# Remodelling an antibody Fv against ferrous iron transport protein A

The target is ferrous iron transport protein A from Bacteria.

Target sequence: MTLDDLRTGEKGRVVRLEATGPFKKRLLEMGFVAGAEVEVIRYAPLKDPVEFRVKGYHVSLRHEEAARIVVEPA

Starting antibody Fv, heavy chain (HC) and light chain (LC), each numbered sequentially: VH: QVQLQQSGAELARPGASVKLSCKATGYNVTDYFMQWVKQRPGQGMEWIGAISFSSGYTRYTQKFKGKATLTADKSSSTAFMQLRSLASEDSAVYYCAREDKYTGDGIIDYWGQGTTLTVSS VL: QAVVTQESALTTSPGETVTLTCRSSTGAVTNSHQANWVQEKPDHLFTGLIGGTSNRLPGVPARFSGSLIGDKAALTITGAQTEDEAIYFCALIISFTDVFGGGTKLTVL

Backbone model:
């Protein structure tokens, strides 16, 4: 399951990142670390981005970015 | 034109397994979940589960864990549901329906025509 | 297990406003339950109407609207027409699954 599989209001716990290089570093800096709880806040009217809550603040990701964050149901 | 074409009617014996199919045309299947729903006369509708074409992730109602197995093939745009250990209560019409992933609001817009499964002793 | 409850049947007349409701055994229905409304006409013809509580799907007549009323999701038909005679199902997202109601048979006389 990836973060892109969650519906609005659902929560996931980060298992791992399927990303490399500067992109992986950026996701880690945003707080997408193993064990972090992430909630889907809202979807944009036009496909991208999706707003998430992680570590108490809101972060936006594109669907293709969220699909690289492996999660388990929280 | 969005279309969900389901496989034909099935007749099975108790204890057997059956695999139902749902072929999607007219859209990009990776943008959607495919849901499966059971309808018996007088019983209303039961949600079985859903599958993501993009990730292969599945969700099931607890009642159907171990009974139903959902799979999907992106290359043929086809979702499958296998039902095992068939019993008379599995006799029903089964529907596939698509759920939009990108709105996040769970919109279920298009439905297949249904597949009738009859389990007879 | 969560149970979603709808009126078994309602009767209305052409031109009248009718409201169908959808209640959850787990408590008040909120936007996070993302109520869906689906119409079933004869020969198992299913058509999606509303998703995400209030978002009308493309091609659905404007007389159909979705909302929350009190602790329930609601489908309102403003100015019912004879072709609106059908069975209406709601579905709610509860604990990562969807739960359908039993359906409301709407008769338009």
């Amino acid at each position: 399951m990836t973060l892109d599989d969650l519906r609005t209001g659902e929560k996931g716990r980060v298992v791992r990142l399927e990303a490399t290089g500067p992109f992986k570093k950026r996701l880690l800096e945003m707080g997408f670390v193993a064990g972090a709880e992430v909630e889907v806040i809202r979807y944009a009217p036009l496909k991208d981005p999706v707003e998430f809550r992680v570590k108490g603040y809101h972060v936006s990701l594109r669907h293709e970015e969220a699909a690289r964050i492996v999660v388990e149901p929280a | 034109q969005v279309q969900l074409q389901q496989s034909g009617a099935e007749l099975a014996r108790p204890g057997a397994s059956v695999k139902l199919s749902c072929k999607a045309t007219g859209y990009n299947v990776t943008d959607y979940f495919m849901q499966w729903v059971k309808q018996r006369p007088g019983q209303g509708m039961e949600w079985i589960g859903a599958i993501s074409f993009s990730s292969g992730y599945t969700r099931y109602t607890q009642k159907f864990k171990g009974k139903a197995t959902l799979t999907a093939d992106k290359s043929s745009s086809t979702a499958f549901m296998q039902l095992r250990s068939l019993a008379s209560e599995d006799s029903a019409v089964y529907y596939c329906a698509r759920e939009d992933k990108y709105t996040g609001d769970g919109i279920i817009d298009y439905w297949g025509q249904g597949t009738t499964l009859t389990v007879s002793s | 297990q969560a149970v979603v409850t709808q009126e078994s049947a309602l009767t209305t007349s052409p031109g009248e406003t009718v409201t169908l409701t959808c209640r959850s055994s787990t408590g008040a229905v909120t936007n996070s339950h993302q109520a869906n409304w689906v119409q079933e006409k004869p020969d198992h013809l299913f058509t999606g109407l509303i998703g995400g509580t209030s978002n009308r799907l493309p091609g659905v007549p404007a007389r159909f609207s979705g909302s929350l009323i009190g602790d329930k999701a609601a489908l309102t038909i403003t100015g019912a027409q004879t072709e609106d005679e059908a069975i209406y199902f709601c579905a709610l997202i509860i604990s990562f699954t969807d739960v359908f109601g039993g359906g409301t048979k709407l008769t338009v006389l």

The structures and outcomes below are all computed predictions, judged at the binding interface, and none is a laboratory measurement.

## CDR-H2 and CDR-L3 around target D5, R7 and E10

Step 1 combines HC R59→A + LC F96→S. Against the starting design, which serves as the first reference, the pair underperforms in silico by a wide margin, and the reference stays. In the reference, HC R59 in CDR-H2 hydrogen-bonds through its side chain to the backbone of target D5 and forms a salt bridge with target E10, although it also lies near the like-charged target R7. LC F96 in CDR-L3 rests against target E10 and P73, and its backbone hydrogen-bonds to target R7. With both mutations in place, the model no longer gives a reliable placement from which to read contacts. Losing a charge and an aromatic ring together probably hurts, but the step cannot say which loss matters more.

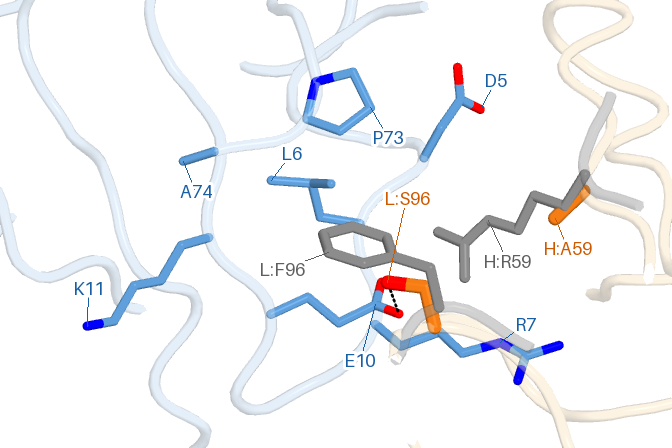
Close-up of HC R59→A + LC F96→S, with the old side chains in gray, the new ones in orange and target residues including D5, R7, E10 and P73 in blue. These views use one predicted model apiece and draw its polar contacts as dashes; the discussion ignores those that don't recur across predictions.

Step 2 pairs HC Y57→D + LC I93→L. This design underperforms the reference in silico and is not carried forward. HC Y57, also in CDR-H2, makes contact with target M1 and D5, while LC I93 in CDR-L3 lies against target R7. The new complex is not predicted confidently enough to show what D57 or L93 does. One plausible reason is that D57 brings a negative charge towards target D5, which is also negative. Isoleucine to leucine is a much milder change, but the two were not separated.

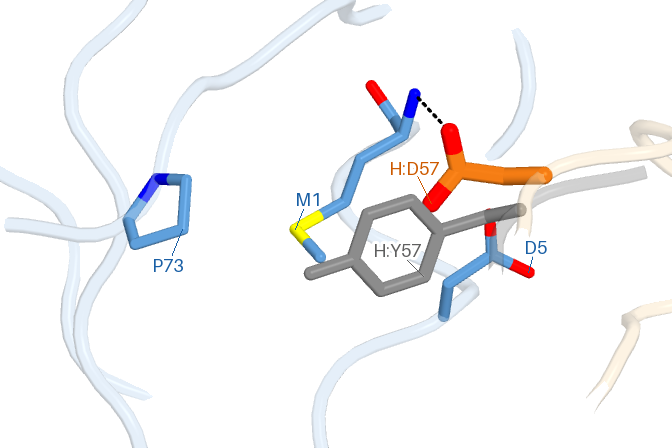
Close-up of HC Y57→D, with target residues M1, D5 and P73.

## CDR-H3 and its light-chain neighbour

Step 3 joins HC G104→R + LC F96→W. The result is level with the reference in silico, so the reference is kept. HC G104 in CDR-H3 has backbone hydrogen bonds to target T8, and these disappear when arginine takes its place; R104 finds no lasting partner on the target. At LC 96, tryptophan touches target M1, L6, E10 and P73, a wider set than phenylalanine reaches, but the backbone hydrogen bond to target R7 is gone. The larger aromatic surface may offset what is lost elsewhere, though a paired step cannot prove it.

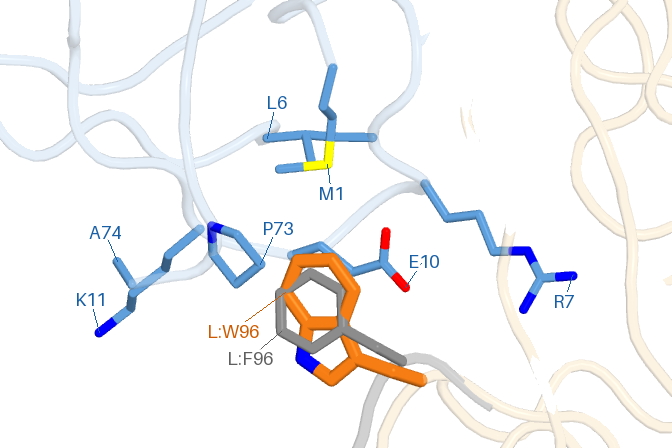
Close-up of LC F96→W, with target residues including M1, L6, E10 and P73.

Step 4 brings together HC F33→M + HC E99→K. The double mutant underperforms in silico, leaving the reference unchanged. HC F33 in CDR-H1 sits against target D5, and HC E99 in CDR-H3 forms a salt bridge with target R7. No trustworthy arrangement emerges for the mutated pair. Lysine at 99 would set a positive charge near the positive R7, a likely source of trouble, but the share owed to M33 is unknown.

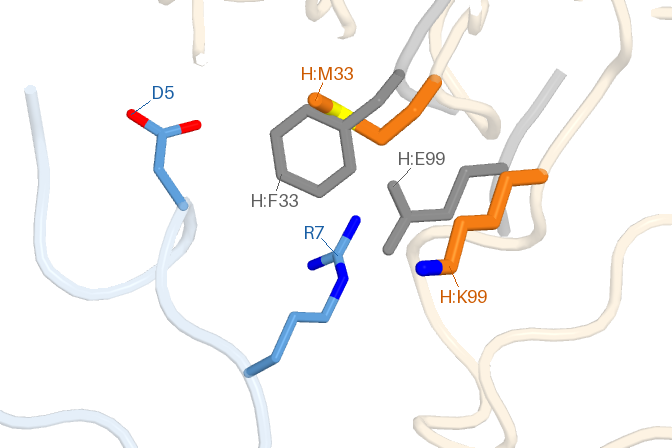
Close-up of HC F33→M + HC E99→K, with target residues D5 and R7.

Step 5 changes the second of those positions alone: HC E99→N. It too underperforms the reference in silico, which therefore stands. The starting glutamate pairs its negative charge with target R7. Asparagine is polar but neutral, so it cannot form that salt bridge, and the predicted complex again becomes too uncertain to read. Since this mutation stands alone, the result can be assigned to position 99, and the missing negative charge is the simplest inference.

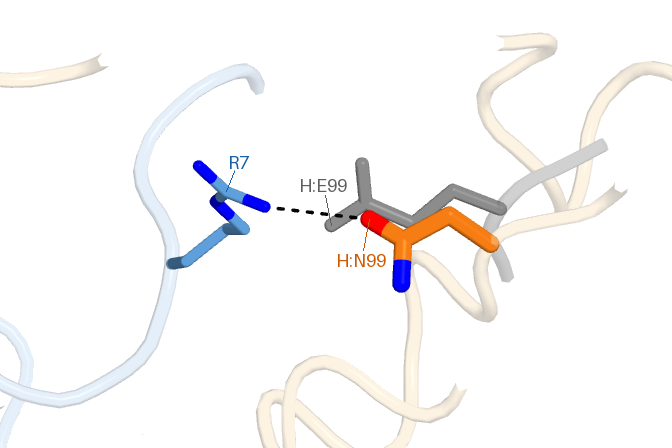
Close-up of HC E99→N, with target residue R7.

## CDR-H2 over target D5 and E10

Step 6 is HC S55→T, and it underperforms in silico by a large margin; the reference remains in place. HC S55 in CDR-H2 hydrogen-bonds to target D5. Threonine keeps a hydroxyl group, so polarity alone does not account for the fall. It is slightly bulkier, which may matter if space is tight here, but the variant's own placement is too uncertain to confirm this.

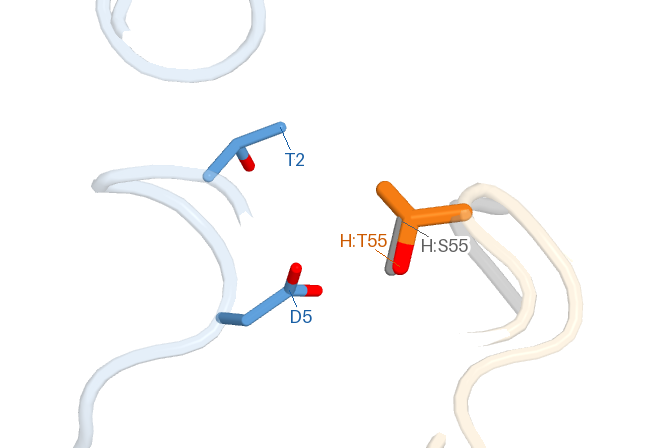
Close-up of HC S55→T laid onto the earlier design's pose, with target residues T2 and D5.

Step 7 puts an acid at the same position, HC S55→D. It underperforms the reference by a similarly large margin in silico, and S55 is retained. The serine's hydrogen bond to target D5 cannot be traced in the new model, which lacks a dependable pose. Aspartate is larger than serine, as threonine is, and it also sets a negative charge near the negative D5, so repulsion probably adds to the problem.

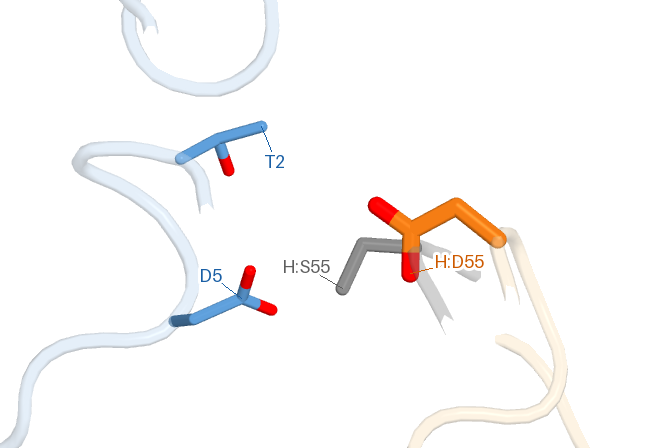
Close-up of HC S55→D laid onto the earlier design's pose, with target residues T2 and D5.

Step 8 returns to HC 59 with R59→Y alone. The variant underperforms in silico, and the reference is unchanged. The arginine's side chain holds the backbone of target D5 and the acidic side chain of target E10. Tyrosine is large and can hydrogen-bond, but it carries no positive charge for E10. That loss is a reasonable explanation, and it would also apply to the alanine of step 1, although no confident contacts are available for tyrosine.

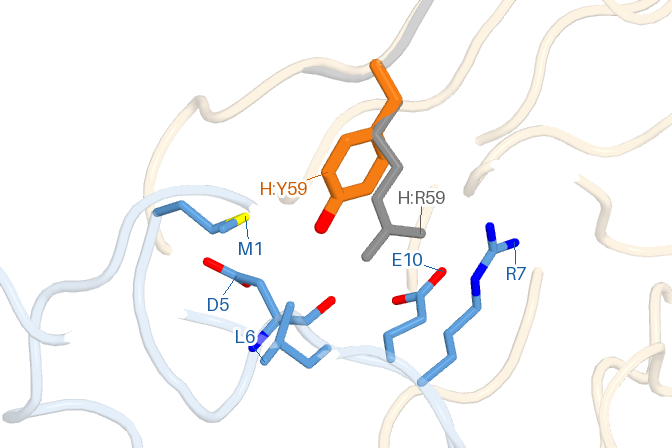
Close-up of HC R59→Y laid onto the earlier design's pose, with target residues including D5, R7 and E10.

## CDR-L3 beside target R7

Step 9 is LC I93→P. It outperforms the reference in silico and becomes the new reference. Isoleucine lies against target R7, whereas proline only grazes it. Nearby, the backbone of LC T97 gains a hydrogen bond to R7. Other contacts disappear: HC R59 loses its links to target D5 and E10, and LC Q34 loses its hydrogen bond to the backbone of target T8. The contact list therefore does not explain the gain. Proline's rigidity may help the loop hold its shape, but that is only a guess.

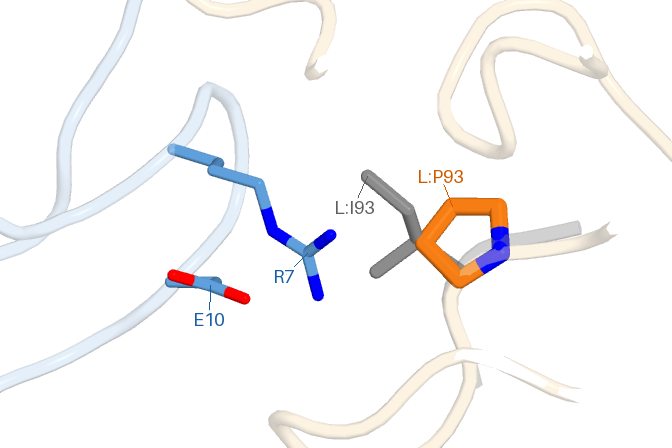
Close-up of LC I93→P, with target residues R7 and E10.

Step 10, LC D98→T, performs about as well as the reference in silico, so D98 stays. The aspartate in CDR-L3 forms a salt bridge with target R7; threonine replaces it with a hydrogen bond to the same residue. A neutral polar side chain seems able to stand in for the acid here.

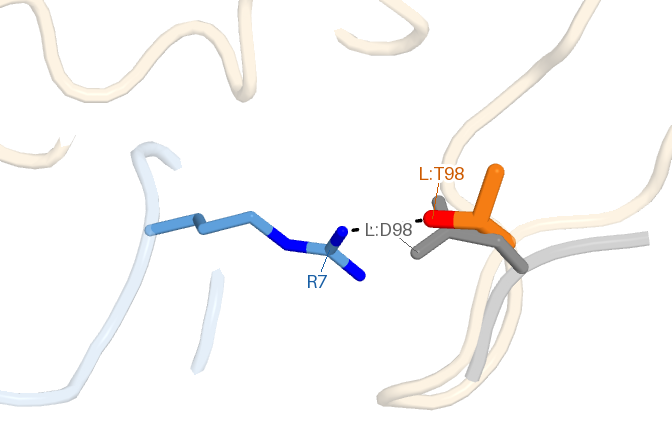
Close-up of LC D98→T, with target residue R7.

## Light-chain loops over target E10, K11 and P73

Step 11 combines LC H33→N + LC F96→Y. The pair outperforms the reference in silico and is carried forward. LC 33 in CDR-L1 has no lasting contact with the target either before or after. At LC 96, phenylalanine touches target E10 and P73; tyrosine keeps both, adds L6, and hydrogen-bonds through its side chain to the backbone of K11 and A74. A ring with a polar end suits this mixed surface, so Y96 is the likelier contributor, though N33 cannot be ruled out.

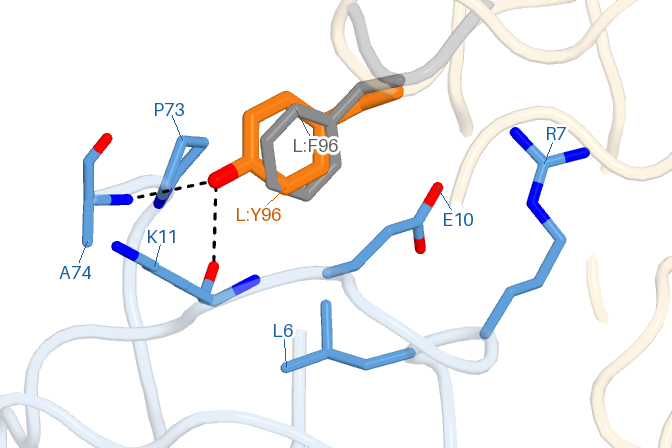
Close-up of LC F96→Y, with target residues including L6, E10, K11, P73 and A74.

Step 12 pairs LC Q34→Y + LC Y96→F. It underperforms the reference in silico, and the reference keeps Q34 and Y96. Position 34 in CDR-L1 goes from no steady contact to a tyrosine resting against target T8. Position 96 keeps its contact with E10 and P73 but loses L6 and the hydrogen bonds to K11 and A74. Removing the hydroxyl group accounts for those lost bonds, but Y34 may also contribute to the poorer result.

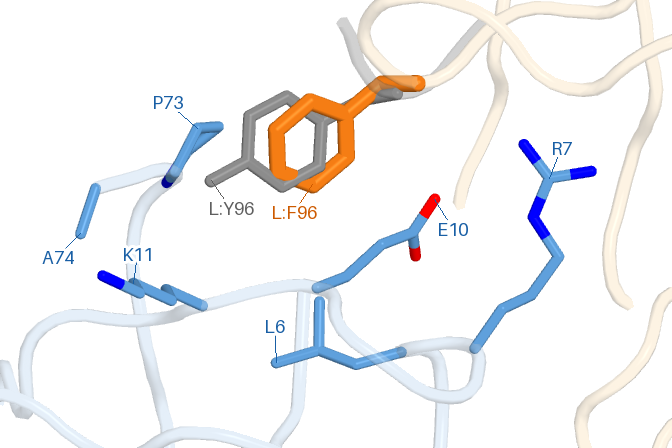
Close-up of LC Y96→F, with target residues including L6, E10, K11, P73 and A74.

## CDR-H3 near target Y43 and K47

Step 13, HC Y102→L, matches the reference in silico, which stays as it is. In this reference, the tyrosine in CDR-H3 makes only light contact with target Y43, A44 and K47. Leucine touches the same three just as lightly and reaches H63 as well. With so little contact at stake, exchanging an aromatic side chain for an aliphatic one appears to cost nothing.

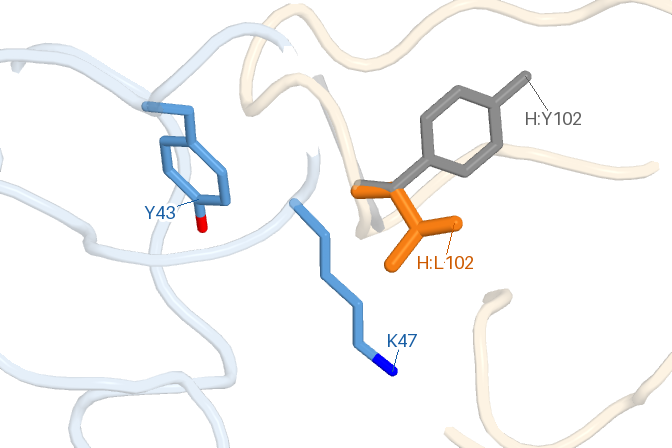
Close-up of HC Y102→L, with target residues Y43 and K47.

## LC 93 and target R7

Step 14 is LC P93→T, which underperforms the reference in silico by a wide margin; P93 remains. Threonine makes more contact with target R7 than proline does, including a hydrogen bond. HC S52 also gains a hydrogen bond to target D5, HC R59 regains its salt bridge with E10, and LC Q34 touches R7. Against that, LC Y96 loses L6 and its bond to A74, and the backbone of LC T97 lets go of R7. The contacts point both ways and do not explain so large a drop.

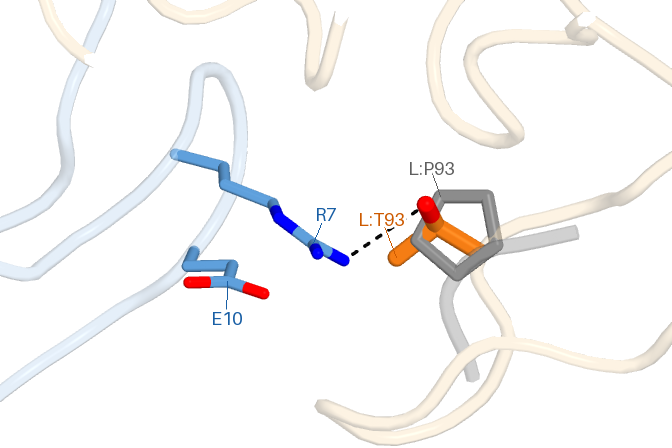
Close-up of LC P93→T, with target residues R7 and E10.

## CDR-H1 and target D4 and D5

Step 15 is HC F33→R, and it outperforms the reference in silico by a wide margin, becoming the new reference. Phenylalanine rests against target D5; arginine makes only slight contact with D4, D5 and R7. Meanwhile, HC R59 regains its hydrogen bond to the backbone of D5 and its salt bridge with E10, while HC K101 loses its salt bridge with D5 and LC Y96 loses contact with L6. A positive charge near two aspartates is a plausible benefit, even with R7 close by.

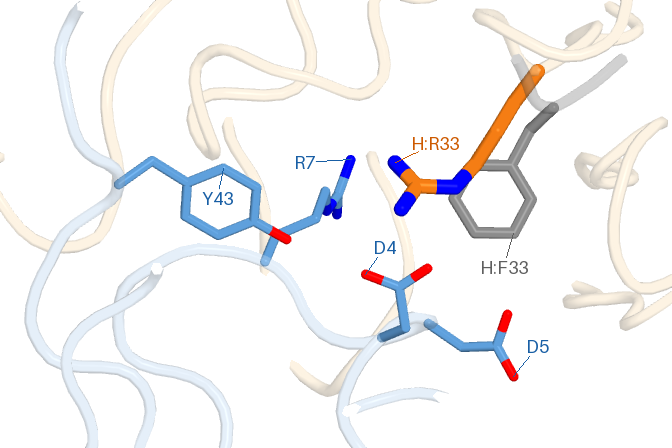
Close-up of HC F33→R, with target residues D4, D5, R7 and Y43.

## The resulting design

The best design overall carries HC F33→R, LC H33→N, LC I93→P and LC F96→Y. It is predicted to outperform the starting design by a wide margin.

Final design: VH: QVQLQQSGAELARPGASVKLSCKATGYNVTDYRMQWVKQRPGQGMEWIGAISFSSGYTRYTQKFKGKATLTADKSSSTAFMQLRSLASEDSAVYYCAREDKYTGDGIIDYWGQGTTLTVSS VL: QAVVTQESALTTSPGETVTLTCRSSTGAVTNSNQANWVQEKPDHLFTGLIGGTSNRLPGVPARFSGSLIGDKAALTITGAQTEDEAIYFCALPISYTDVFGGGTKLTVL

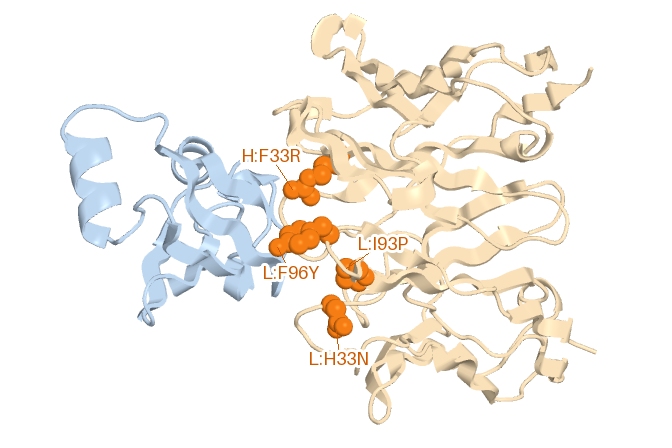
The whole final complex, with the target in pale blue, the binder in pale orange and the side chains that differ from the start as orange spheres.

## What this target wants from a binder

The predictions favor a binder that matches the target's charges. Near the acidic D4, D5 and E10, they favor arginine at HC 33 and HC 59, although R59's contacts were absent from one improved model. HC K101, never varied, also pairs with D4. Near the basic R7, they favor glutamate at HC 99, while LC 98 tolerates either aspartate or threonine.

Size and shape matter too. HC 55 is best left as serine, since both larger replacements fare much worse. LC 93 favors proline over isoleucine and, more strongly, over threonine, for reasons the contacts leave open. LC 96 appears to want an aromatic side chain, with tyrosine the most promising, but every test there included a second mutation. HC 102 accepts tyrosine or leucine.

The main things to avoid are extra negative charge beside D5, loss of the acid at HC 99 and added bulk at HC 55. The effects of HC 57, HC 104, LC 33 and LC 34 remain unresolved because each changed only alongside another residue.